Reshaping a minibinder against Trichuris ribonuclease UK114

The target, ribonuclease UK114 from Trichuris: MSPPVKKIIFTPEAPKPLGPYSQGVMIDGTLYISGQLGIDPETSNFVGGGADAQCRQALKNIGGILKAAGGNFEHVVKATVFLANMADWPAVNSVYAEFFPKNCPARSALQVGALPKNALVEIEAIAHL

The starting minibinder, 93 residues long: MSSAERLLALARRLQKTVDAELDGRKYKVKAGKDRAVLYEDGEVRLAVILIEGKARVQVPSSEGEIKMEDELSPEEREEAEKYIELAKKILES

This is the structural model for those sequences.
Amino acid sequence: MSPPVKKIIFTPEAPKPLGPYSQGVMIDGTLYISGQLGIDPETSNFVGGGADAQCRQALKNIGGILKAAGGNFEHVVKATVFLANMADWPAVNSVYAEFFPKNCPARSALQVGALPKNALVEIEAIAHL
Amino acid sequence: MSSAERLLALARRLQKTVDAELDGRKYKVKAGKDRAVLYEDGEVRLAVILIEGKARVQVPSSEGEIKMEDELSPEEREEAEKYIELAKKILES
């Protein structure tokens, strides 16, 4: 049996890739979503505000990628939240809870040394459709 | 210049969002510096985006992929031409 062919997912509702990666890759109904930053796909700039605003935009970008693959937030089975500063976690978690109110995905949240483009938050996700 | 490249040039010149209603459907074209996106009743029907200096095209038949123009199948190319012309018409209205 041949392995399934992976499908490259793209949406104009998430920032275009700025390097050698895809917004999403789907194989056998599993969607791997690249880490999203709080960047507005239309302007390519960070949204104003703090880590909570950036989290909201990152989750909107994830939502666009999910939609392009035929899914929604209920299909997310794993999320990883990267923070520039753990002090931002309560505000970020409050926004996160708006997108995952019930039957939450598995999750890790951690502080890192630095994020791309000096972002305050980055979120990656895995979904199964 | 290809039709996708002409649409990008128009989008870059105008850099505006235009709403239209045609044949009972609601359209929106978002034109930006390096992109043009057509929505029909809230769903993306065309994206033409400049990526690494090349126009890339996504249409419904590409099923989530965005491709170089010379990589479009005949079906995808026909669909792209239809939506590119519609997007240009809306932007120029």

The site centers on a target strand, Lys7 to Ile9, and the following loop, which carries Phe10, Pro12 and Lys16. At the outset, binder Val37, Val44, Ala47 and Ile49 surround target Pro12, while binder Ile49 and Ile66 rest against Phe10. Binder Lys30 forms a salt bridge with Glu42 in another target loop.

All structures and outcomes here are computed, not measured, and may not reflect real binding. Each variant is compared with the parent sequence, the best design up to that point.

Introduced into the starting design, L50E leaves predicted binding about the same. Either side chain allows this binder strand position to make a backbone hydrogen bond to target Lys16. Binder Asp34 gains a salt bridge to that lysine without evident benefit, and the mutation is not kept.

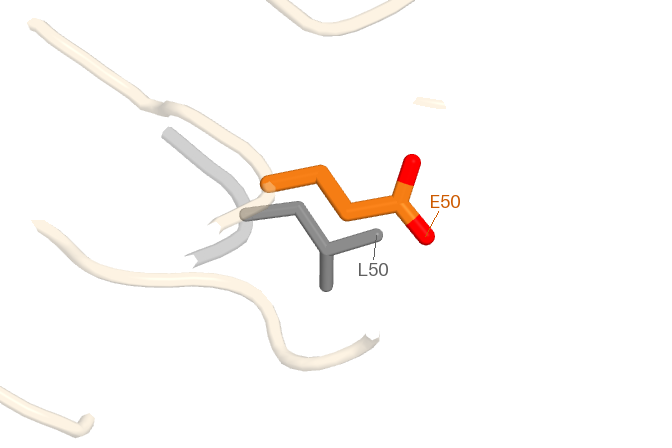
The L50E mutation, with no target residue near enough to draw; close-ups show old side chains in gray, new ones in orange and target residues in blue. Here and below, any dashes link polar atoms that lie close in one sampled model; a bond that most other predictions lack is treated as absent in the text.

If D23G/I66M is tested, it should come out behind the parent sequence. Binder Asp23 has no steady target contact, whereas Ile66 lies against target Phe10. The variant cannot be placed reliably on the target. Glycine may loosen its loop, or flexible methionine may cover the ring less well.

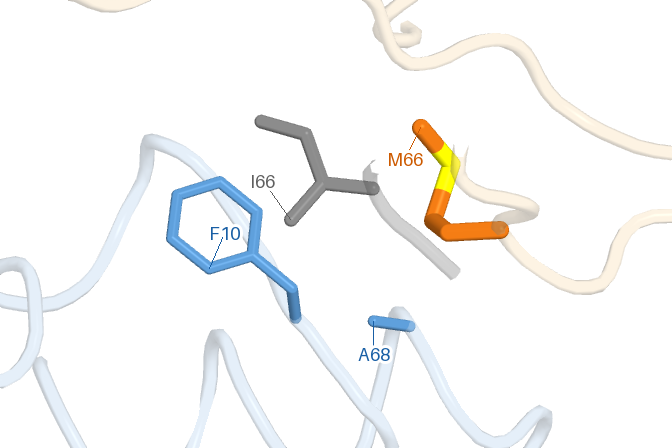
I66M, overlaid on the parent pose, with target Phe10 and Ala68.

With L50V, the binder is predicted to outperform the parent sequence. The backbone bond to target Lys16 persists, and neighboring binder Ile51 now packs against that lysine. Valine, branched at its beta carbon, favors strands more than leucine or glutamate does, so it may help by steadying the backbone. This variant becomes the parent.

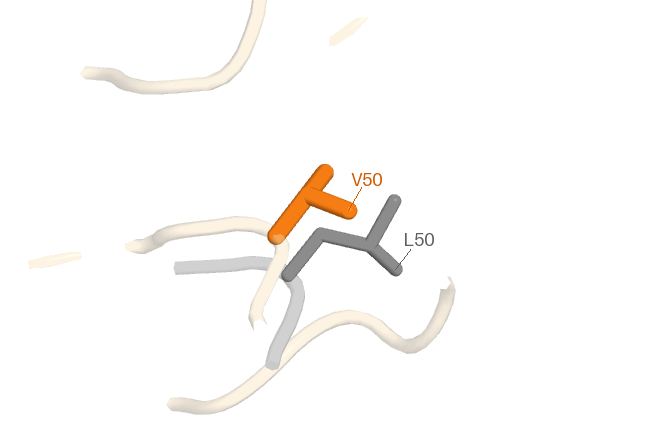
L50V, with no target residue near enough to draw.

The R35M variant is expected to bind less strongly than the parent sequence. Binder Arg35 hydrogen-bonds to the backbone of target Pro12 and Pro41, which methionine's side chain cannot do. Met35 only grazes Phe10 and Pro12, and the pose shifts. New contacts form, but binder Ala47 and Ile49 leave Pro12 and Val50 loses its bond to Lys16. Arginine probably holds the binder in register.

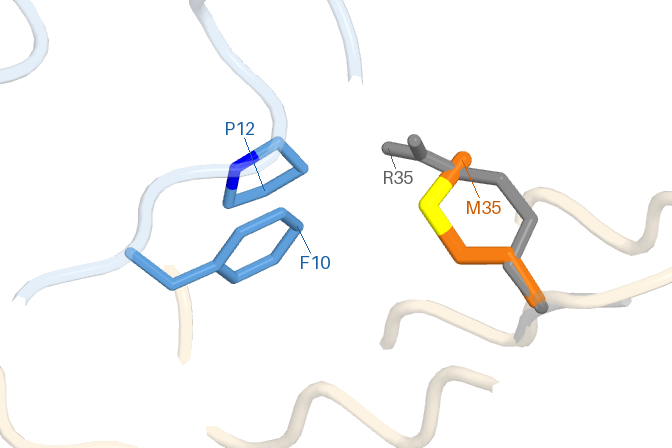
R35M near target Phe10 and Pro12, with the parent overlaid on the variant's pose.

Swapped into the parent sequence, I49L/G64P boosts predicted binding. Binder residue 49 stays on target Phe10 but trades Pro12 for Lys16. Binder Pro64 keeps glycine's backbone bond with Phe10 and adds packing against Lys7 and Ile9, while adjacent Glu65 settles against target Ile8. Proline may also stiffen the loop. The two contributions cannot be separated, and both mutations carry forward.

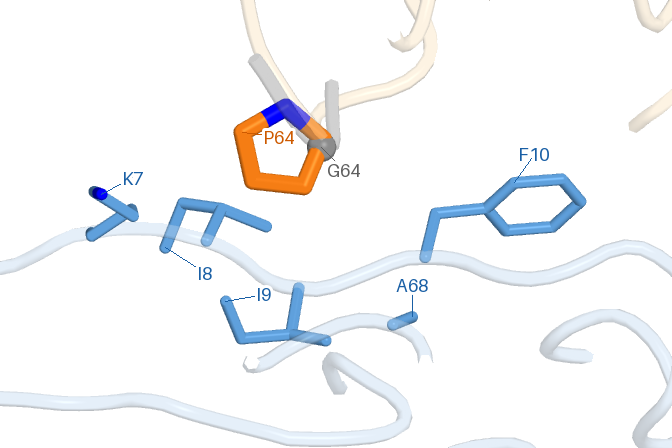
G64P beside target Lys7, Ile8, Ile9 and Phe10.

K30R/I66M should come out far behind the parent sequence. Binder Arg30 retains the salt bridge to target Glu42, and Met66 still touches Phe10. Elsewhere, however, binder Tyr39 loses a hydrogen bond to target Glu13, and Leu49 and Ile51 come away from Lys16. Conservative mutations can apparently disturb distant contacts, though which one does so here is unclear.

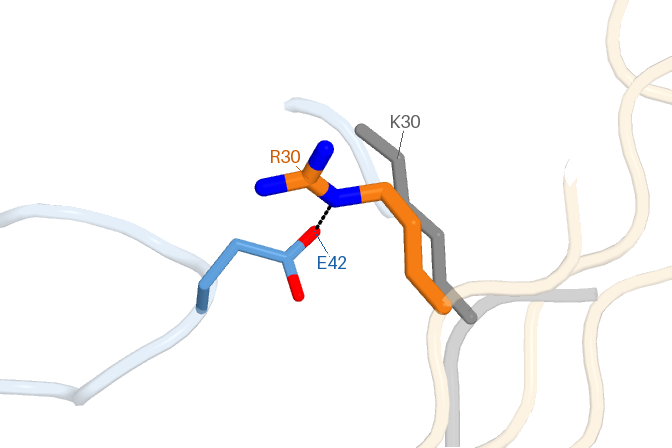
K30R beside target Glu42.

Given E65A/I66L, the binder is predicted to underperform the parent sequence by a wide margin. Binder Glu65 both packs against target Ile8 and shares a backbone hydrogen bond with it; alanine maintains neither. Leu66 still meets Phe10, but the Tyr39 bond to target Glu13 disappears. A shorter side chain or altered branching could each unsettle this loop.

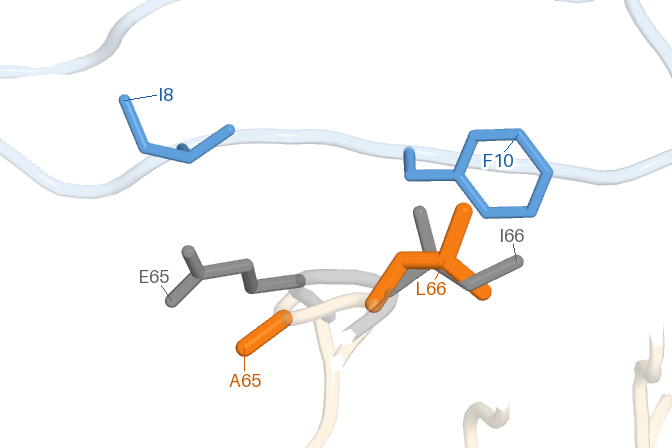
E65A/I66L with target Ile8 and Phe10.

The G42E/E65F variant binds much less strongly than the parent sequence in the model, and has no dependable pose. Binder Gly42 only brushes target Lys67, but glycine can adopt loop shapes that glutamate finds costly. Alternatively, phenylalanine may fit poorly where binder Glu65 meets target Ile8.

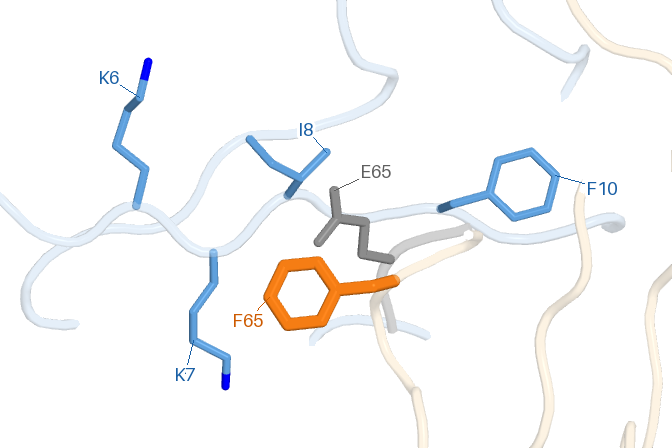
E65F near target Lys6, Lys7, Ile8 and Phe10.

Placed in the parent sequence, L49G/E63D severely impairs predicted binding, leaving the binder's placement uncertain. Glycine removes the side chain that spans target Phe10 and Lys16, and it tends to weaken strands. Binder Glu63 has no steady contact to lose in this parent, though the pair does not isolate either effect.

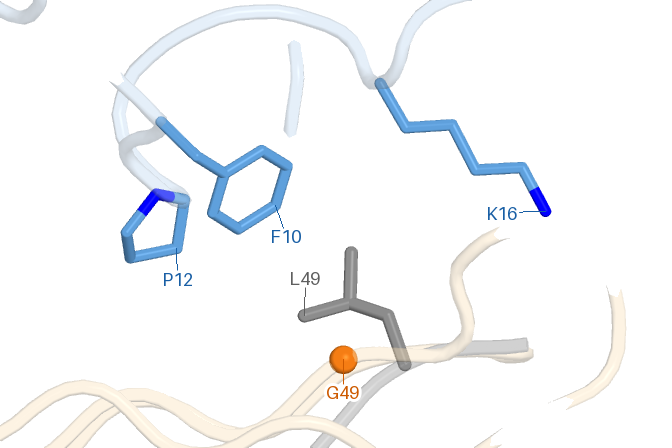
L49G with target Phe10, Pro12 and Lys16.

If G42L/Q58N is tested, it should fall well behind the parent sequence. No reliable complex emerges. Binder Gln58 lies against target Phe10 and hydrogen-bonds to its backbone, and asparagine, one carbon shorter, may not reach. The loop glycine at binder position 42 is also replaced again, so either mutation could be responsible.

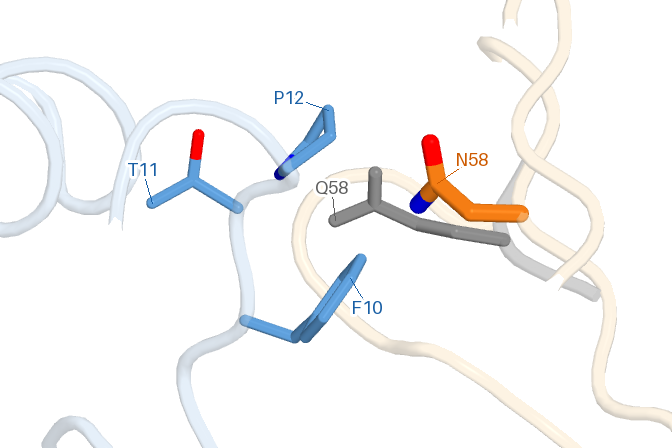
Q58N near target Phe10, Thr11 and Pro12.

With A47V/P64I, the binder is expected to do far worse than the parent sequence, again without a trustworthy pose. Binder Ala47 sits against target Pro12, where valine may lack room. Isoleucine at 64 remains nonpolar but gives up the compact ring that fits against target Lys7 and Ile9.

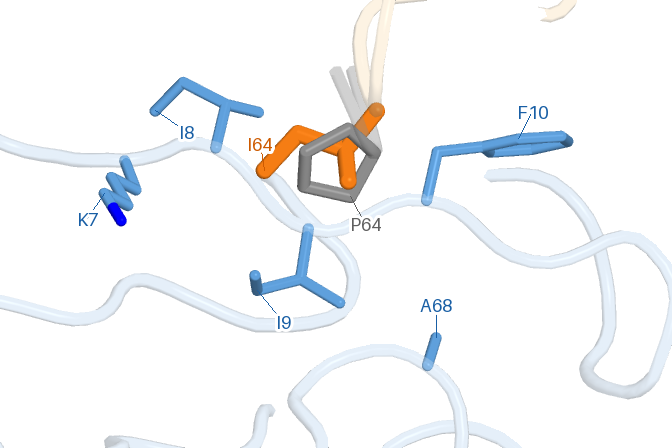
P64I beside target Lys7, Ile8, Ile9 and Phe10.

Predicted binding is weaker for the P64E variant than for the parent sequence. Glutamate keeps the backbone bond with target Phe10, touches Ile9 and Ala68, and makes a salt bridge with Lys7. However, binder Gln58 stops packing against Phe10. Proline's shape and rigidity seem to be worth more here than a charge pair.

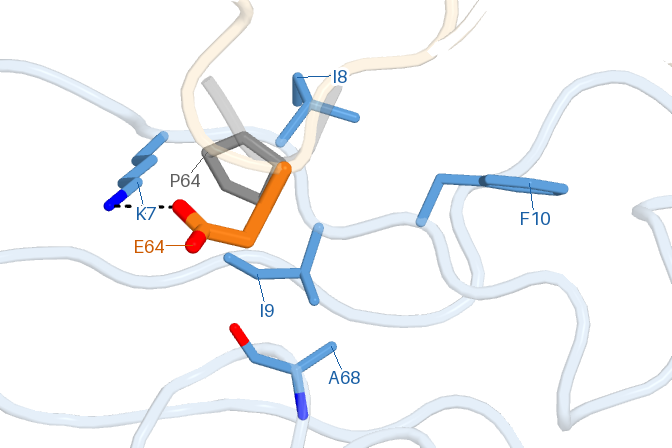
P64E with target Lys7, Ile9, Phe10 and Ala68.

Swapped into the parent sequence, S61A/E63D strengthens predicted binding. Neither binder loop position touches the target steadily before or after, so the contacts do not explain the gain. An effect on the loop leading into Pro64 is possible. Both mutations join the parent.

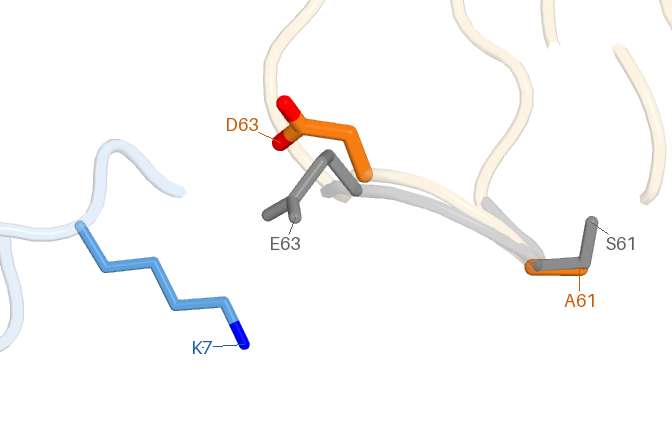
S61A/E63D near target Lys7.

L49W should come out far behind the parent sequence. Binder Leu49 fits between target Phe10 and Lys16, whereas the tryptophan variant finds no convincing position on the target. Its double ring is probably too large for the space.

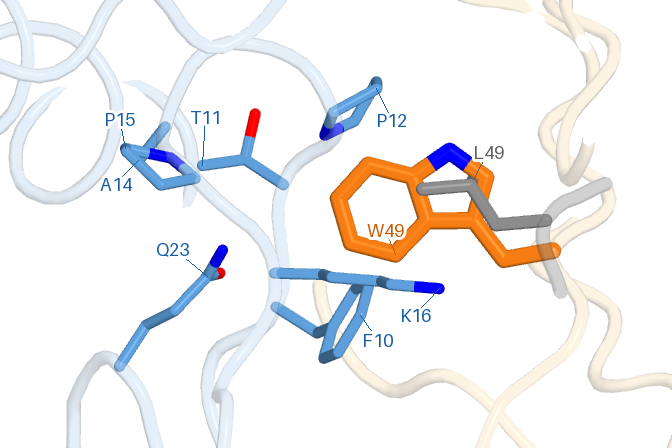
L49W amid target residues including Phe10, Pro12 and Lys16.

Carrying L49I/Q58F, the binder is predicted to underperform the parent sequence greatly. Both new side chains pack against target Phe10 and Pro12, but residue 49 leaves Lys16 and phenylalanine cannot make glutamine's hydrogen bond to the Phe10 backbone. Binder Tyr39 also loses target Glu13, and Pro64 loses Ile9. The added nonpolar contact apparently fails to compensate.

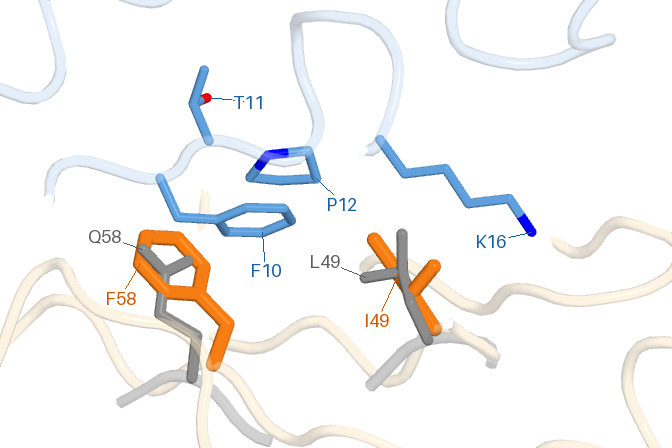
L49I/Q58F with target Phe10, Pro12 and Lys16.

The Y39S variant is expected to bind far less strongly than the parent sequence. Binder Tyr39 hydrogen-bonds to target Glu13, while serine makes no lasting contact. Both carry a hydroxyl, so the ring probably supplies the necessary reach, and it may also support the binder's sheet.

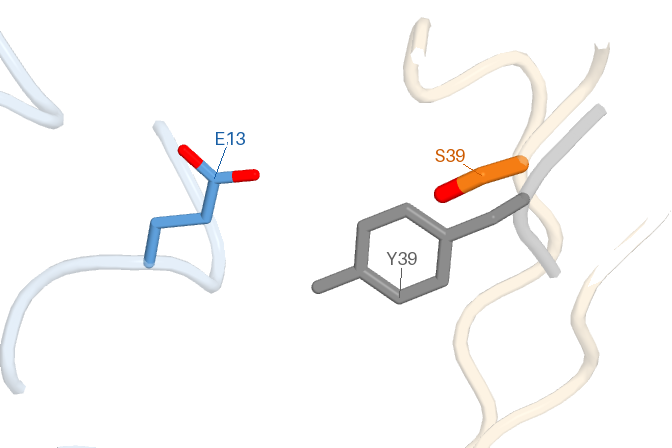
Y39S near target Glu13.

The best design overall combines I49L, L50V, S61A, E63D and G64P. It is predicted to bind far better than the starting design, with a confidently modelled interface.

Its sequence: MSSAERLLALARRLQKTVDAELDGRKYKVKAGKDRAVLYEDGEVRLAVLVIEGKARVQVPASDPEIKMEDELSPEEREEAEKYIELAKKILES

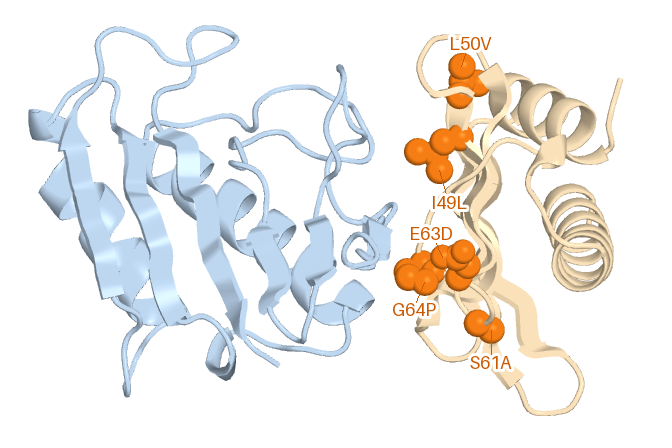
The final complex, with the target in pale blue, the binder in pale orange and side chains that differ from the start as orange spheres.

Against this target, the predictions favor closely fitted nonpolar side chains around Phe10 and Pro12. Binder Val37, Val44 and Ala47 cover Pro12, Ile66 meets Phe10, and medium-sized Leu49 spans Phe10 and Lys16. Strand-favoring Val50 bonds to Lys16 through its backbone, with Ile51 packing alongside. Rigid Pro64 and neighboring Glu65 lie along target Lys7 to Ile9.

The favored polar side chains are long enough to reach specific partners: binder Arg35 to the backbone of target Pro12 and Pro41, Tyr39 to Glu13, Gln58 to the Phe10 backbone, and Lys30 to Glu42. The predictions argue against methionine at 35, serine at 39, tryptophan at 49, and trading Pro64 for a salt bridge. Replacing binder Lys30, Gly42, Ala47, Gln58, Glu65 or Ile66 also looks risky, although that evidence comes only from paired mutations.